Mutating a minibinder against Staphostatin B

Our target was Staphostatin B from Staphylococcus aureus: MYQLQFINLVYDTTKLTHLEQTNINLFIGNWSNHQLQKSICIRHGDDTSHNQYHILFIDTAHQRIKFSSIDNEEIIYILDYDDTQHILMQTSSKQGIGTSRPIVYERLV

The starting minibinder had 82 residues: GVRRLAYIAKDGKVYKFDVEVEKSFGGFLVTVKDESGKIYRLFIPEEIVKWYAYYNNFPDVEDLRDVVYDMMFYVNEEIVKQ

A model of the two together, with the target as the first chain:
């Protein structure tokens, strides 16, 4: 039984460069971890979307983004792009007091 | 090289910083330039960078400078709050 997490990333496209937007686009898609039986669905969102997450930090050279849910700002999600088939996700506190081990998610076709 | 980092504040305002990290004696010399051209310089001891990477489970570190760039998330937040 897979748990499904919807992540609708909200950001102002008029304030980000093409490269920054491309970095965000790396993570768009459906991803799963079979061992945890968990899937994440990452989409572009806007202020009318359910499950909104605000982008907090973009590092285009490392292909890393950080974001938080509008419903729980105390949890920081961190994504690292490994390759077209794999991303890494970690969770941290807003205060930076420890960060989970990376969880690998595989792209679903 | 210089790396551009984007920090998005809670109100949605985007701040961009040009960051250069150089290996120096015992650590890393960091130069941060904001959009107005103001320059901030700081030194981060290598031991602190290694502890940050370990404590935060930083994945697959081949170059500790990548860790220093991630640490700028907290430094840039402090600059924005000023």
């Amino acid at each position: 039984m897979y748990q499904l997490q919807f992540i609708n990333l909200v950001y102002d496209t008029t304030k980000l460069t093409h490269l920054e937007q491309t970095n965000i686009n790396l993570f768009i898609g459906n991803w799963s971890n079979h061992q945890l039986q968990k899937s994440i669905c990452i989409r572009h969102g806007d202020d009318t979307s359910h499950n909104q997450y605000h982008i907090l930090f973009i590092d285009t050279a490392h292909q890393r983004i950080k974001f938080s849910s509008i419903d729980n700002e105390e949890i920081i999600y961190i994504l690292d792009y490994d390759d077209t088939q794999h991303i890494l996700m970690q969770t941290s506190s807003k205060q930076g007091i420890g960060t989970s081990r990376p969880i690998v998610y595989e792209r679903l076709v | 090289g210089v790396r551009r980092l984007a920090y998005i504040a809670k109100d949605g305002k985007v701040y961009k910083f040009d960051v250069e990290v150089e290996k120096s004696f015992g650590g890393f010399l960091v130069t941060v330039k904001d959009e107005s051209g103001k320059i901030y310089r700081l030194f981060i001891p290598e031991e602190i960078v290694k502890w940050y990477a370990y404590y935060n489970n930083f994945p697959d570190v081949e170059d500790l400078r990548d860790v220093v760039y991630d640490m700028m998330f907290y430094v840039n937040e402090e600059i924005v709050k000023q």

Nothing here was measured at the bench; the structures and the effects on binding all came from a model's predictions.

The first design was D11N+K16L+W51R. On the binder's second strand, K16 had formed a salt bridge with target E20 and a hydrogen bond to the backbone of target K15. D11, in a loop, and W51, in the first helix, had no lasting contact with the target. Computed binding went down, and we kept the starting sequence. The model could not place this binder reliably, so the loss of the charge facing E20 was only one possible cause.

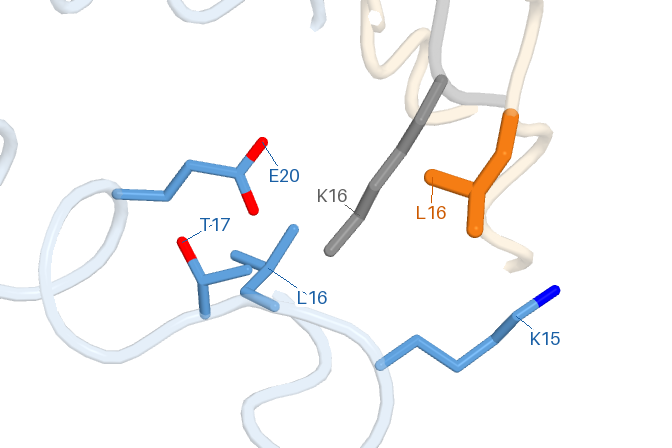
Binder mutation K16L beside target K15, L16, T17 and E20, with the old side chain in gray, the new one in orange and the target's residues in blue. Only one of the repeated predictions is pictured each time, with dashes for its possible hydrogen bonds; a bond that most other predictions lack is treated as absent in the text.

Next came R4E+K16R+N76L. Binder R4, on the first strand, had only grazed target E20, I58 and T60; K16 had paired with E20; and N76, in the second helix, had no regular partner. Computed binding rose sharply, making this the best design so far. R16 kept both the salt bridge and the hydrogen bond, L76 brushed target F57, and E4 sat near the like charge of E20. Arginine's broad, charged tip may have suited this site better than lysine, but the three mutations had to share the credit.

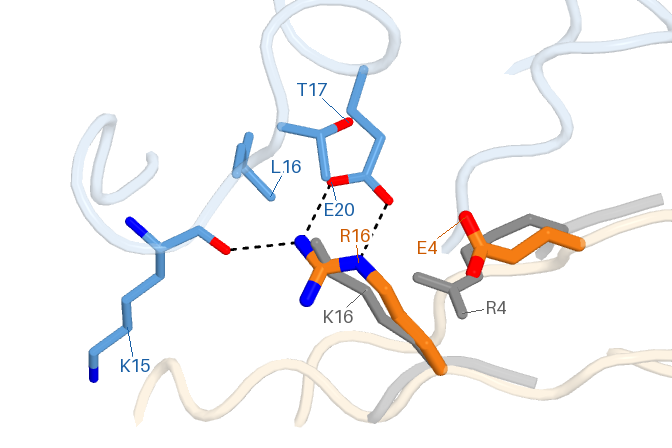
Binder mutations K16R and R4E near target K15, L16, T17 and E20.

From there we moved to E4N+I8Y+P59S. Binder E4 had been near target E20, and loop residue P59 had rested on target L88. I8, on the first strand, had nestled against target I55, L56 and I58, pairing its backbone with that of L56. The combination was predicted to be very damaging and was dropped. Y8 kept those contacts and also reached target L16, but N4 only skimmed E20, S59 let go of L88, and the backbone bond between binder A6 and target I58 disappeared. The larger ring may have disturbed the strand pairing, or the loop may have needed proline's stiffness.

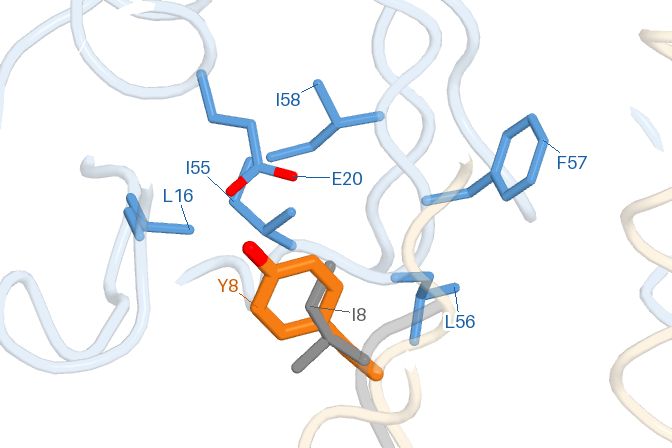
Binder mutation I8Y among target L16, E20, I55, L56, F57 and I58.

R16L+W51R replaced the arginine that held target E20 and K15, along with a tryptophan that had no stable contact. By the model, this design was less likely to bind, so it was set aside. The leucine made only glancing contact with target K15, T17 and E20, and R51 found no partner. Leucine cannot supply a salt bridge or a side-chain hydrogen bond, which offered a plausible reason, although both designs with this leucine also carried W51R.

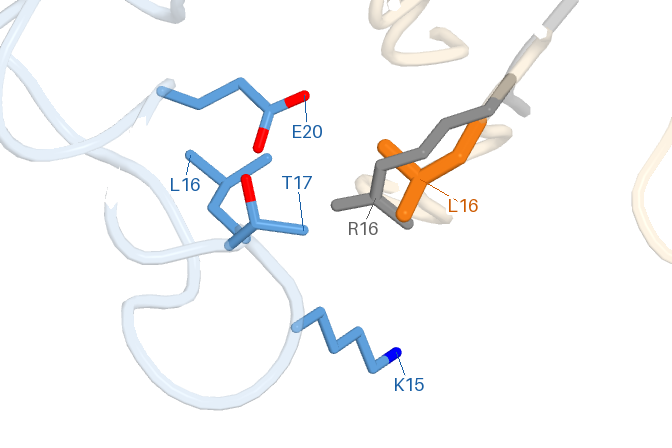
Binder mutation R16L facing target K15, L16, T17 and E20.

In I8L+N57G, one mutation reshaped the side chain lying on target I55, L56 and I58. The other removed a loop asparagine that had hydrogen-bonded to target Q90 and T99 and leaned on S100 and R101. Computed binding fell steeply, and neither was kept. L8 preserved the isoleucine's contacts, whereas G57 hardly reached Q90 and T99, and its binder neighbors N56 and P59 lost contacts too. That pointed toward the loop without clearing the leucine.

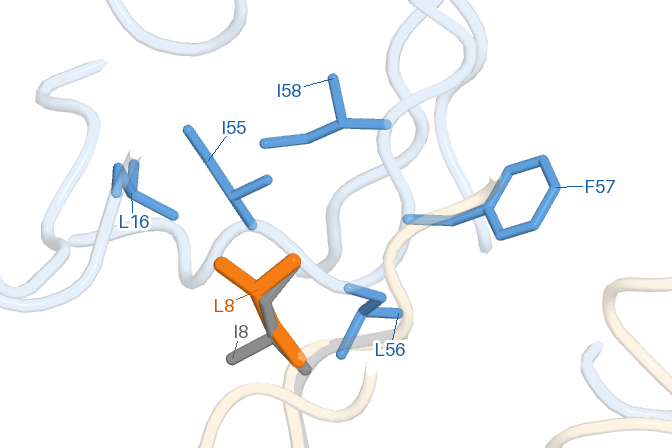
Binder mutation I8L with target L16, I55, L56, F57 and I58.

Then we had K10H+Y74T. In a binder loop, K10 had made a salt bridge to target E73, while Y74, on the second helix, had lain against target G96. The pair was predicted to be tolerated, with essentially no change, and the best design so far stood. H10 hydrogen-bonded to E73, and T74 made no lasting contact. Apparently neither the salt bridge nor the ring was indispensable, though added packing by binder D66 and D70 may have compensated.

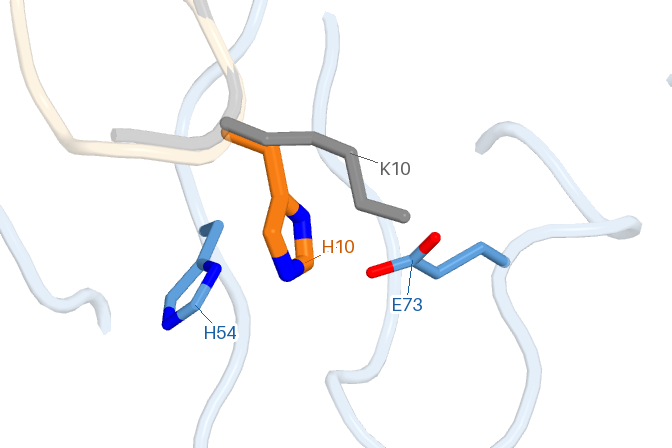
Binder mutation K10H beside target H54 and E73.

R3W+Y74A also removed the ring from target G96, together with an arginine near the binder's N-terminus that had formed a salt bridge with target D59 and touched A61. Computed binding went up, and both mutations were carried forward. The new side chains explained little, since W3 merely grazed target T60 and A74 had no stable partner. However, binder E4 now hydrogen-bonded to T60 through its backbone, rested on target A61 and was no longer close to E20. The gain may have come from this resettling of the strand.

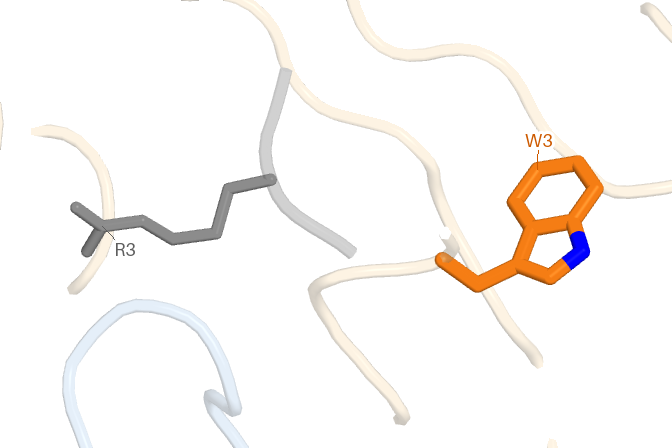
Binder mutation R3W, with the old binder laid onto the new pose and no target residue near enough to draw.

The next design carried N57G alone, removing the side chain that had bonded to the backbone of target T99 and lain against S100 and R101. It was predicted to be very harmful and was discarded. Glycine retained the backbone bond to target Q90 but lost the rest, and binder N56 gave up contacts as well, although Y55 gained backbone bonds. Here one mutation was responsible. Asparagine probably both anchored the loop and kept it less flexible than glycine did.

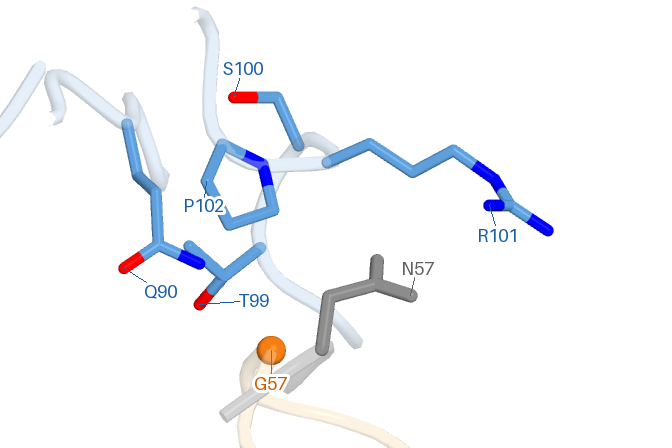
Binder mutation N57G against target Q90, T99, S100, R101 and P102.

R16K+E77W changed the binder's partner for target E20 and K15 back to lysine and replaced a second-helix glutamate that had no regular contact. The model found this design far less likely to bind, and it went no further. It had no dependable bound structure from which to read a cause. Lysine had made the same polar bonds in the starting design, so the bulky tryptophan deserved suspicion too.

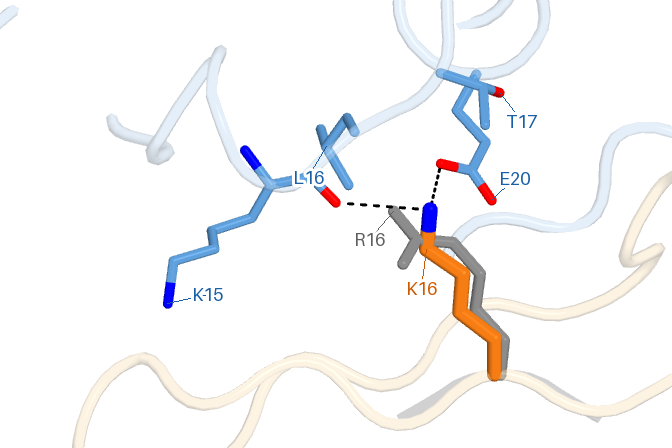
Binder mutation R16K near target K15, L16, T17 and E20.

W3Y+A6W+F73Y followed. Binder W3 had brushed target T60, A6 had paired backbones with target I58, and F73, on the second helix, had pressed against target L56, F57 and K66. Computed binding declined, so these were left behind. Yet Y3 touched target A61, Y73 kept the phenylalanine's contacts, and W6 spread across target L16, T17, E20 and I58, hydrogen-bonding to E20. Meanwhile binder I8 lost its packing with I58, and V14 with L16. Perhaps the tryptophan gained its contacts by displacing neighbors that fitted better.

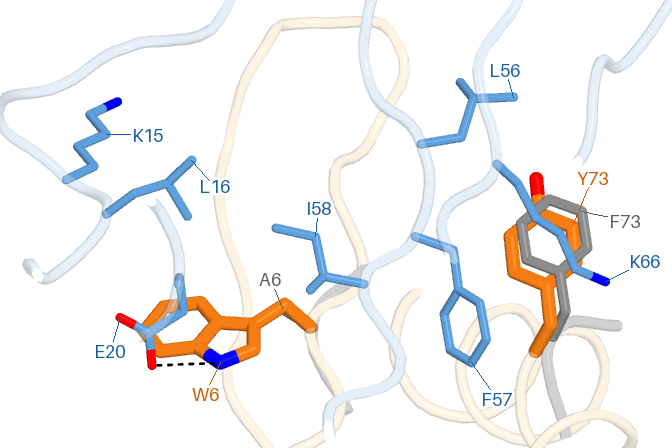
Binder mutations A6W and F73Y with target K15, L16, E20, L56, F57, I58 and K66.

E77Q took the charge off a binder helix residue that had no steady partner. It was predicted to be harmless but no real help, and was not adopted. Q77 just reached target K94, suggesting a position at the rim where the negative charge mattered little.

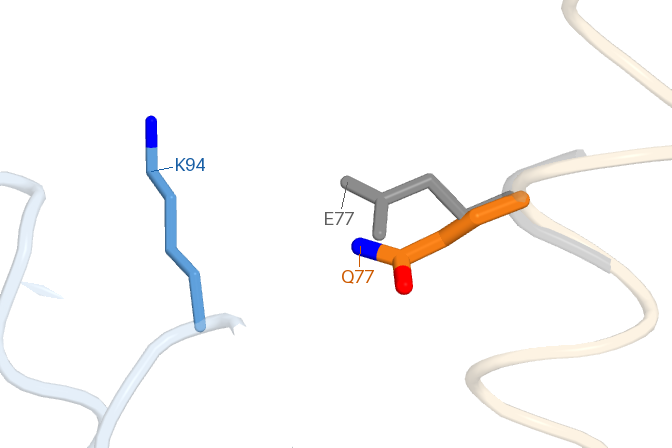
Binder mutation E77Q near target K94.

D66Q also traded an acid for an amide on the second helix, where the aspartate had touched and hydrogen-bonded to target H62. This one was predicted to be advantageous and became the best design so far. Q66 stayed against H62 without the hydrogen bond, and binder Y69 gained packing with target D59 and A61. Removing a negative charge may have let the helix settle closer to the acidic D59.

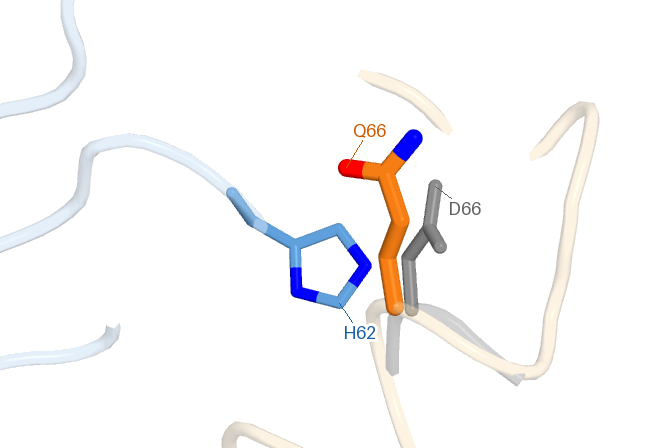
Binder mutation D66Q beside target H62.

On that background came R16H+Q66Y+Y69V. Binder R16 had held target E20 and K15, Q66 had rested on H62, and Y69 had covered D59, A61 and H62. Together the mutations were predicted to be harmful, and none was retained. H16 hydrogen-bonded to E20 and the K15 backbone but formed no salt bridge, Y66 lay on A61 and H62, and V69 reached only A61. A mostly neutral histidine and a smaller valine could each have contributed.

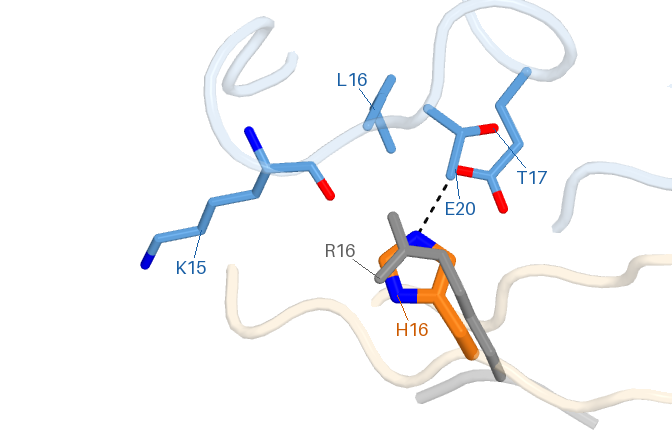
Binder mutation R16H facing target K15, L16, T17 and E20.

N57G was then tried with Q66 in place, the asparagine still engaging target Q90, T99, S100 and R101. Computed binding again dropped a long way, and the asparagine stayed. G57 kept only the backbone bond to Q90. New contacts from binder Y55 evidently could not make up for the missing side chain.

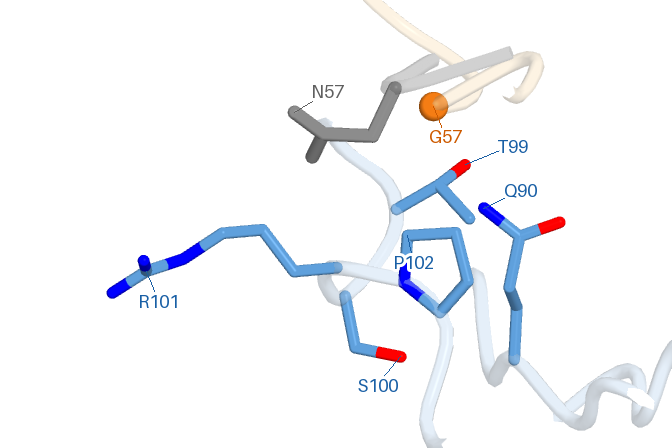
Binder mutation N57G with target Q90, T99, S100, R101 and P102.

The best design overall, R3W+R4E+K16R+D66Q+Y74A+N76L, was far more likely to bind than the starting one, by the model, and its interface was predicted with confidence: GVWELAYIAKDGKVYRFDVEVEKSFGGFLVTVKDESGKIYRLFIPEEIVKWYAYYNNFPDVEDLRQVVYDMMFAVLEEIVKQ

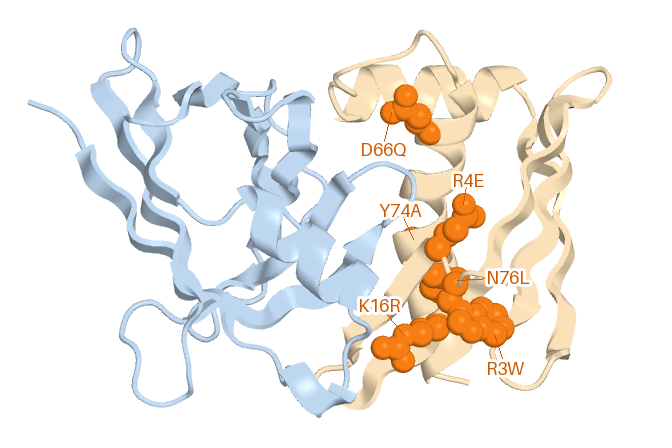
The whole final complex, with the target in pale blue, the binder in pale orange and the side chains that differ from the start as orange spheres.

So what did this target want? The predictions favored a binder strand whose backbone paired with target T60, I58 and L56 through positions 4, 6 and 8, with a small alanine at 6 and a branched, hydrophobic isoleucine at 8. They favored arginine at binder position 16, opposite target E20, although these preferences all came from designs with several mutations. The evidence from single mutations favored asparagine at binder position 57, against target T99 to R101, and neutral glutamine over aspartate at 66, beside target H62. In the final model, the binder's aromatic Y69 and F73 supplied further packing, and its acidic D70, never varied, paired with target R64 and K66.

The clearest thing to avoid was glycine at binder position 57. With less certainty, the predictions also disfavored large rings at 6 and 8, leucine or histidine at 16, and giving up the proline at 59 or the tyrosine at 69.